# Reshaping a nanobody against acylphosphatase

The target was an acylphosphatase from Thermotogota, possibly a single domain of the protein, and the binder was a 122-residue nanobody. Every structure and outcome described here was computed, not measured.

Target sequence: MLTYRYLIKGVVQGVGYRHFVVKMANQLGIKGTVRNLSTGEVEVYASLSEERVRIFENLLQEGPFLSRVEEVLRESAEGVGPFEGFSVLF

Starting nanobody: QVQLQESGGGLVQAGGSLRLSCAASGRIFSRLENGWFRQAPGKEREFVAAVIGSNIFTYNADSVKGRFTISRDNAKNTVSLQMNSLKPEDTAVYYCAAQRRRKKNSQREFYWGQGTQVTVSS

Predicted complex (target, then binder):
Amino acid sequence: MLTYRYLIKGVVQGVGYRHFVVKMANQLGIKGTVRNLSTGEVEVYASLSEERVRIFENLLQEGPFLSRVEEVLRESAEGVGPFEGFSVLF
Amino acid sequence: QVQLQESGGGLVQAGGSLRLSCAASGRIFSRLENGWFRQAPGKEREFVAAVIGSNIFTYNADSVKGRFTISRDNAKNTVSLQMNSLKPEDTAVYYCAAQRRRKKNSQREFYWGQGTQVTVSS
């Protein structure tokens, strides 16, 4: 299991991005969190198997239909967690 | 250069089902993301469902969760919306939509159909 922090930039708040990430994570069996940052980005922590990383990141880049994802930054977040599912944080 | 045509709308009793279809023309259909939107009288157009990532992931609005299923047939260049357990509040004109997104943030191509009326009687 790998743990990453993603910072998603673009037109990504107010477009259903957090609900999109929760639905995707539940379908893929990914645990973690998602929240809106006051600076306009969406932050995602994800704990996932190596085989899920590529599909998860592709979906983060695409986003829900009304979004425009300009950048997805990833960094290792080992030691964050464990998570009890996938939750929205406020 | 993509033209979209909806079909399958009509009148149905509450609790019933309808299947909407969207036929697309154009050479790049398989590279498009497809969605359905709807607009009830006096309301703004709202998102219903989409298929994203070359048919890898489907995403529905919460109001239709568990009742509507979007699917895509690349061989026929069609996108369908299966609508089950219909309610009067589902009454609207349903629009097929398509878009092409680039990974870079430079352009989106966005296409709409003409719409098909769905009326759900109580």

Residues are numbered sequentially along each chain, without an antibody numbering scheme.

The starting design sat against a helical face of the target and the loop beside it. Binder F37, F47, A50, A97, Q99 and F110 surrounded target F65 in that loop. In CDR2, binder F57 lay against target F20, K23, M24, Q27 and L59, with binder Y59 alongside. Binder D62 formed a salt bridge with target K23, while binder E33 sat near the like charge of target E62.

Each mutant was made from the best design so far and compared with it. All changes refer to binder positions.

## G35M, F57L and Y59P

G35M, F57L and Y59P were predicted to impair binding severely. No reliable pose emerged. The changes removed both CDR2 rings from the target's helical face and added bulk where CDR1 grazed target F65, so any of them could have been responsible.

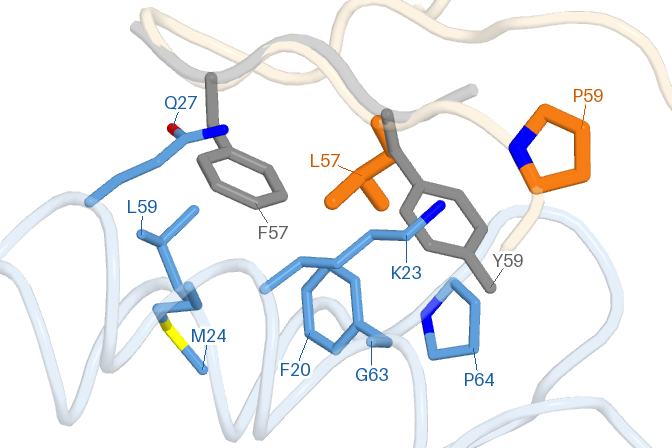
F57L and Y59P, overlaid on the earlier pose, with old side chains gray, new ones orange and target residues, including F20, K23 and P64, blue. The close-ups each come from a single predicted structure, whose polar contacts are dashed; the description keeps to bonds found in a majority of the models.

## N34L and Q99K

N34L with Q99K was predicted to improve binding. In CDR3, the lysine kept the glutamine's packing on target F65 and added a hydrogen bond to its backbone. Binder position 34 only brushed that residue before and after, making Q99K the likelier contributor, though it was not tested alone. Both changes were carried forward.

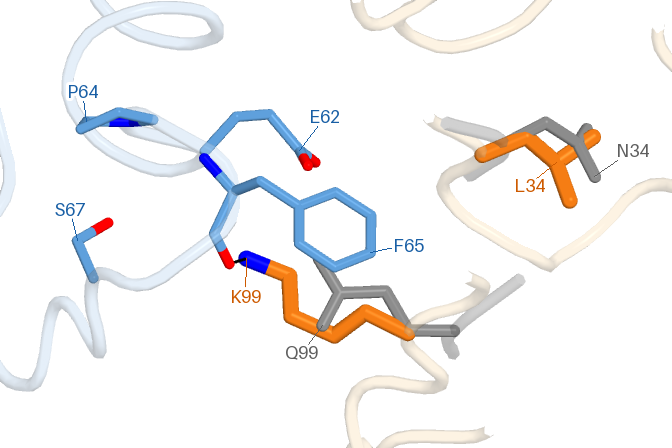
Q99K and N34L with target E62, P64, F65 and S67.

## E33N, S106N and F110Y

A large gain in affinity was expected from E33N, S106N and F110Y. In CDR1, neutral N33 donated a hydrogen bond to target E62, replacing a likely repulsion. Binder Y110 preserved the packing on target F65 and L66 and added a hydrogen bond to the F65 backbone. Binder position 106 lost its faint contact with target R68. The new bonds plausibly shared the credit, and this mutant became the best design so far.

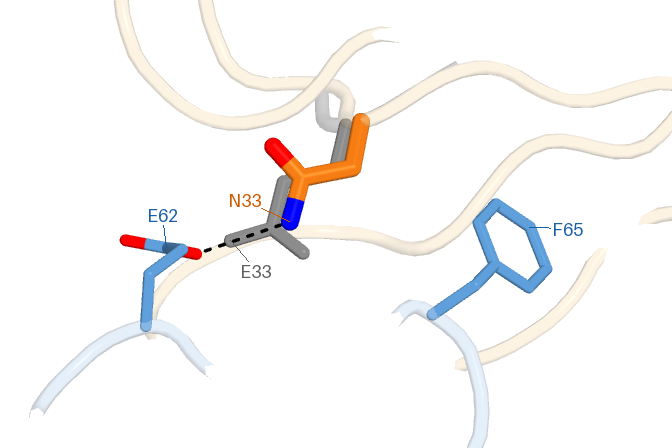
E33N beside target E62 and F65.

## L32M and F57R

L32M and F57R were expected to reduce affinity. Binder position 32 made no lasting target contact in either form. The flexible, charged arginine merely skimmed the largely nonpolar patch that binder F57 had covered, which probably explained the loss.

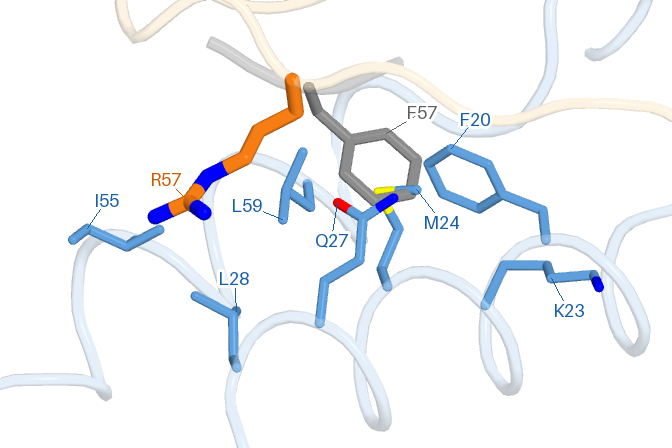
F57R among target F20, K23, M24, Q27 and L59.

## N33Q and F57M

Binding was predicted to be strongly impaired by N33Q with F57M. The longer glutamine still packed on target E62 but lost the hydrogen bond. Methionine reached target Q27, L28 and L59 while giving up F20, K23 and M24. Similar chemistry apparently could not replace the original shapes.

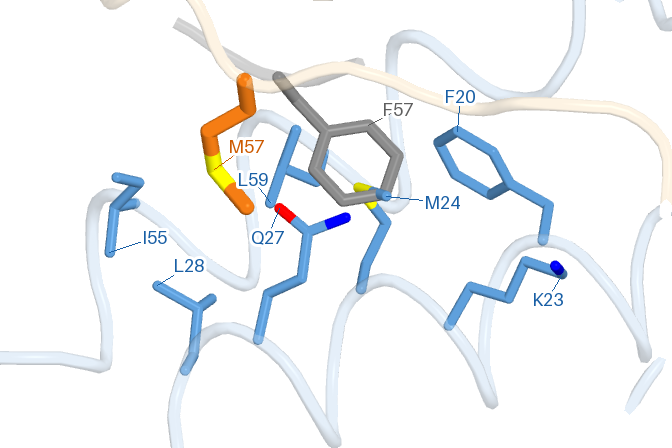
F57M with target F20, M24, Q27, L28 and L59.

## Y59N, K99A and Y110Q

Y59N, K99A and Y110Q were expected to reduce affinity sharply. The complex could not be placed with confidence. Each replaced side chain had hydrogen-bonded to the backbone of target F65, so the changes probably stripped away much of the hold on that loop.

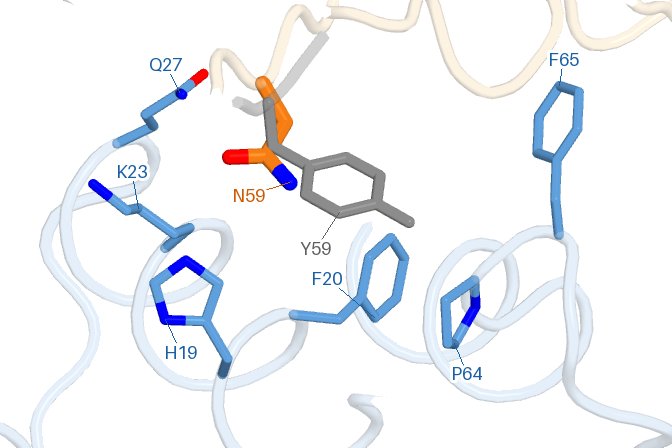
Y59N near target F20, K23, P64 and F65.

## K99D and Y110V

For K99D with Y110V, the prediction was a major impairment of binding. Aspartate could not donate the lysine's hydrogen bonds to the backbone of target F65 and S67, and it brought negative charge near target E62. Valine lost the tyrosine's steady contact with the loop. New salt bridges from binder R101 and R108 to target E62 evidently did not compensate.

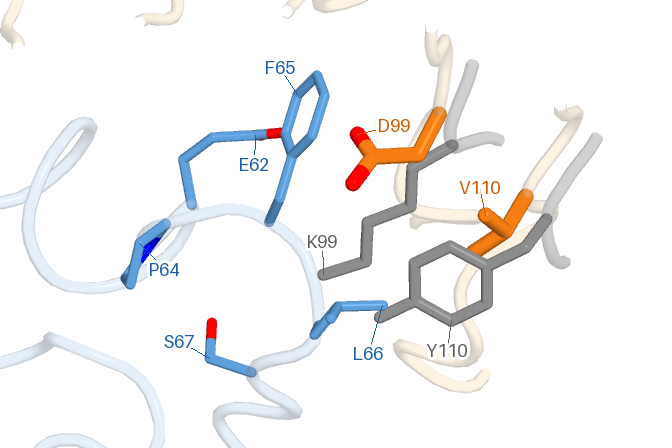
K99D and Y110V with target E62, F65, L66 and S67.

## G35D and F57Y

G35D and F57Y were predicted to impair binding greatly. No dependable pose was found. A charge beside the ring of target F65 could have been costly, as could an extra hydroxyl on the helical patch, but the two effects could not be separated.

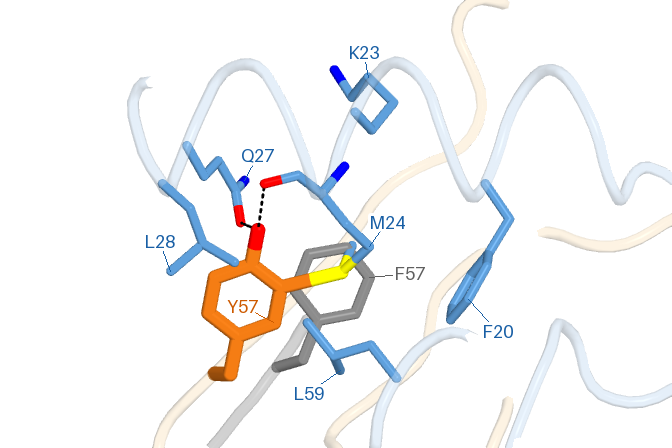
F57Y against target F20, K23, M24 and L59.

## A97P and R101K

Affinity was expected to fall steeply with A97P and R101K. Both changes lay in CDR3. Proline still packed on target F65, whereas lysine lost the arginine's contact with target E62. Binder N33 also stopped packing on both residues, perhaps because proline distorted the base of CDR3.

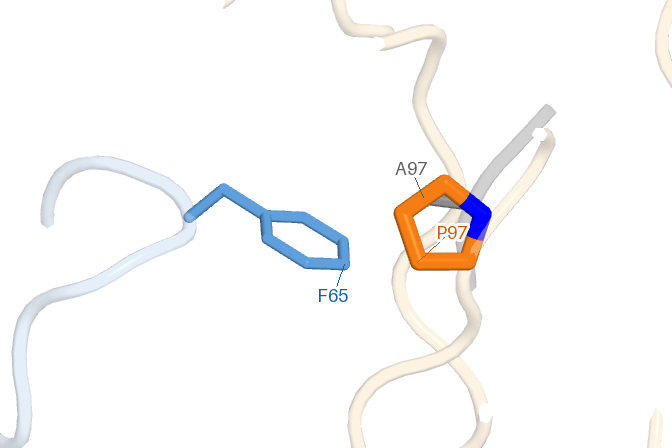
A97P beside target F65.

## L34R and G35A

L34R with G35A was predicted to leave binding essentially unchanged. The alanine's methyl group packed on target F65, which glycine had only grazed, and binder position 34 remained marginal. Binder R101 gained a salt bridge to target E62 as binder N33 lost packing there. Neither change was kept.

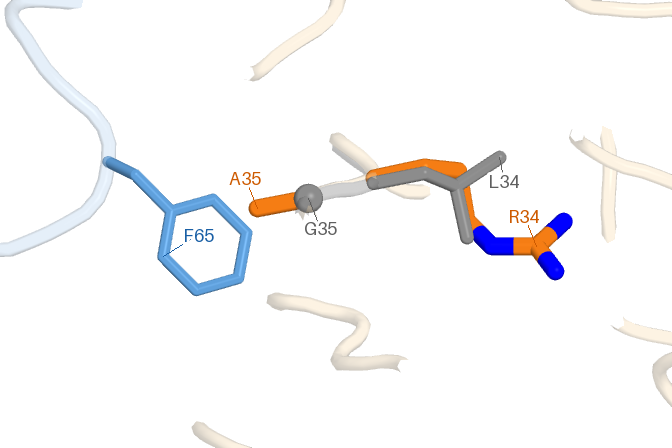
G35A and L34R near target F65.

## A50W, I52Y and F57V

The CDR2 changes A50W, I52Y and F57V were expected to reduce affinity considerably. The pose shifted. Tryptophan packed on target F65 as alanine had, and tyrosine extended beyond target E62 to N58 and L59, but valine lost target F20, K23 and Q27. The added bulk may have displaced the binder while the smaller valine loosened its grip.

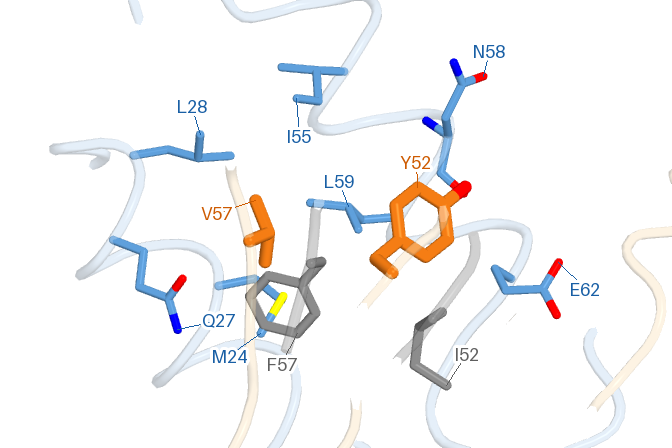
F57V and I52Y with target M24, N58, L59 and E62.

## N33S and I52V

N33S and I52V were predicted to impair binding. Serine kept the hydrogen bond to target E62 but no longer packed on it, and binder R101 lost that packing too. Valine contacted target F20 as well as E62. The hydrogen bond alone seemed insufficient to preserve the fit.

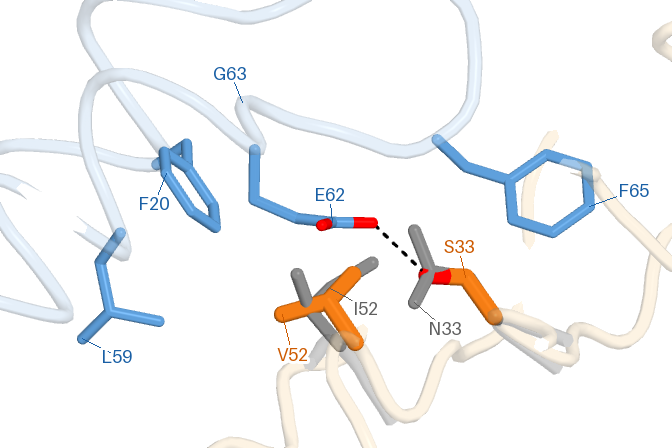
I52V and N33S with target F20, E62 and F65.

## N33L and R101K

Reduced affinity was expected for N33L with R101K. Leucine packed on target F65 but could not hydrogen-bond to target E62, which the lysine scarcely reached. Binder F57 also lost target F20, K23 and Q27, suggesting that the disturbance spread across the interface.

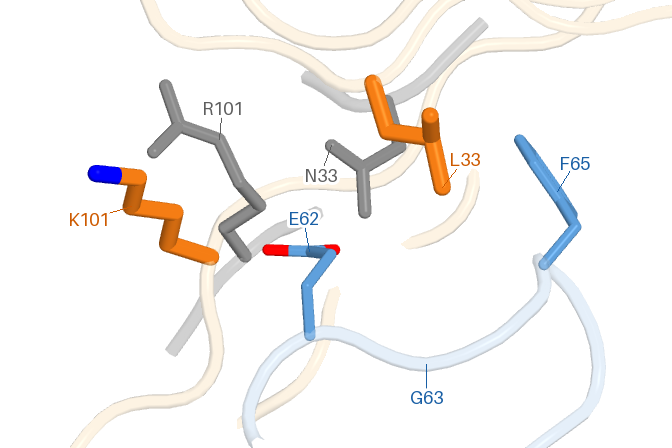
N33L and R101K near target E62, G63 and F65.

## F57I and K99F

F57I together with K99F was predicted to impair binding heavily. The mutant had no convincing pose. Isoleucine lacked the broad ring that had covered the target's helical patch, and phenylalanine lacked the amine that had bonded to its loop, so both anchors were probably weakened.

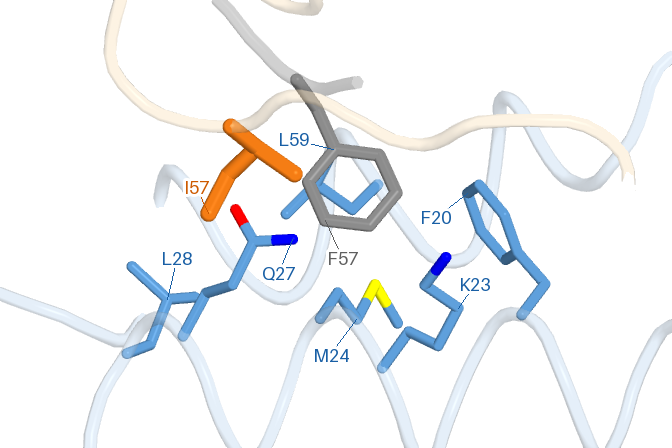
F57I among target F20, K23, M24 and L59.

## G35I and F57V

G35I and F57V were expected to cause a large reduction in affinity. The pose was again unresolved. Isoleucine may have crowded target F65 where alanine had fitted, while valine offered the helical patch much less surface than phenylalanine.

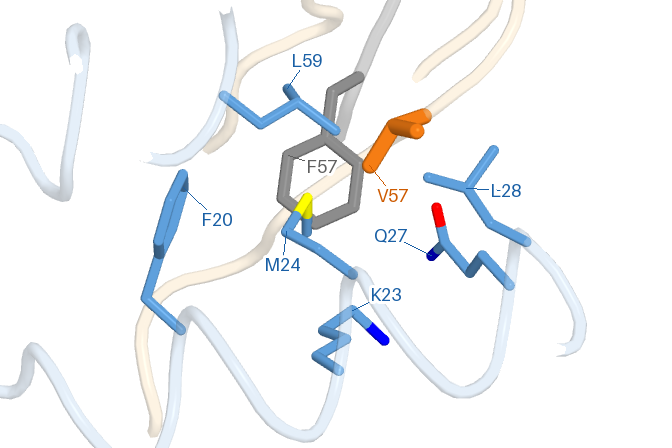
F57V with target F20, K23, M24 and L59.

## L34F and K99W

With L34F and K99W, binding was predicted to be badly impaired. The binder moved, and position 34 lost its slight contact with target F65. Tryptophan hydrogen-bonded to target E62 but abandoned the lysine's bonds to the backbone of target F65 and S67, suggesting that a donor was not enough unless it reached the loop.

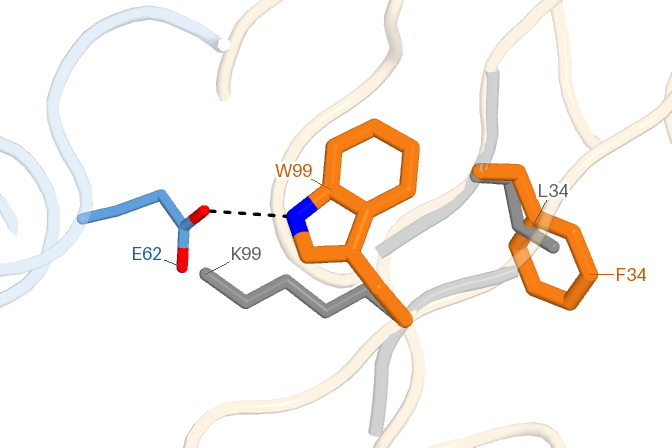
K99W and L34F with target E62, the earlier binder overlaid on the mutant's pose.

## L34V and Y59H

L34V and Y59H were expected to reduce affinity markedly. Binder position 34 stayed at the fringe of target F65. Histidine only brushed target H19 and F20, whereas tyrosine had packed on target F20, K23 and P64 and bonded to the F65 backbone. Its shorter reach was the likelier cause.

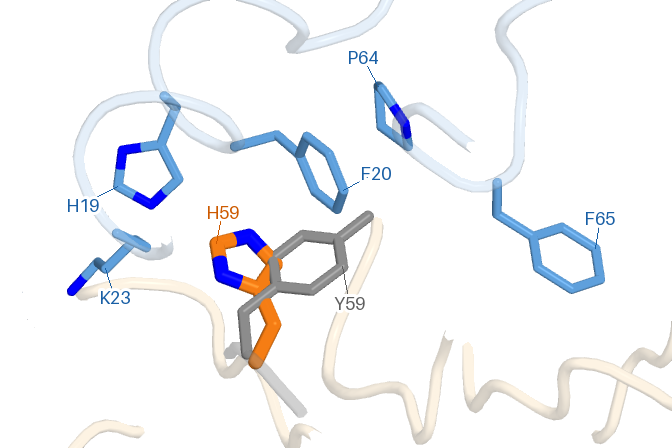
Y59H near target H19, F20, K23, P64 and F65.

## The resulting design

The best design overall carried E33N, N34L, Q99K, S106N and F110Y. It was predicted to bind far better than the starting nanobody, with moderate confidence in the modelled interface.

Final nanobody: QVQLQESGGGLVQAGGSLRLSCAASGRIFSRLNLGWFRQAPGKEREFVAAVIGSNIFTYNADSVKGRFTISRDNAKNTVSLQMNSLKPEDTAVYYCAAKRRRKKNNQREYYWGQGTQVTVSS

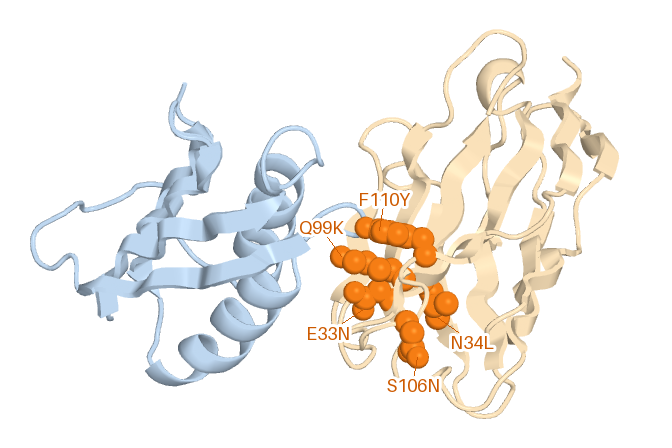
The whole final complex, with the target pale blue, the binder pale orange and side chains that differ from the start as orange spheres.

## What this target wants from a binder

The predictions favored enclosing target F65 with binder F37, A50, A97 and Y110, while binder Y59, K99 and Y110 supplied long-reaching hydrogen-bond donors to the loop backbone. On the helical face they favored phenylalanine at binder position 57, with Y59 bridging helix and loop. Beside target E62 they favored a compact, neutral amide at binder position 33, supported by I52 and R101. Salt bridges from binder D62 to target K23 and from binder E109 to target R68 completed the modelled interface.

The predictions disfavored acidic side chains near target E62, anything larger than alanine at binder position 35, shorter side chains at 59 or 110, and every replacement tried for binder F57 or K99. Because the changes always came in combination, these preferences remain inferences about the individual positions.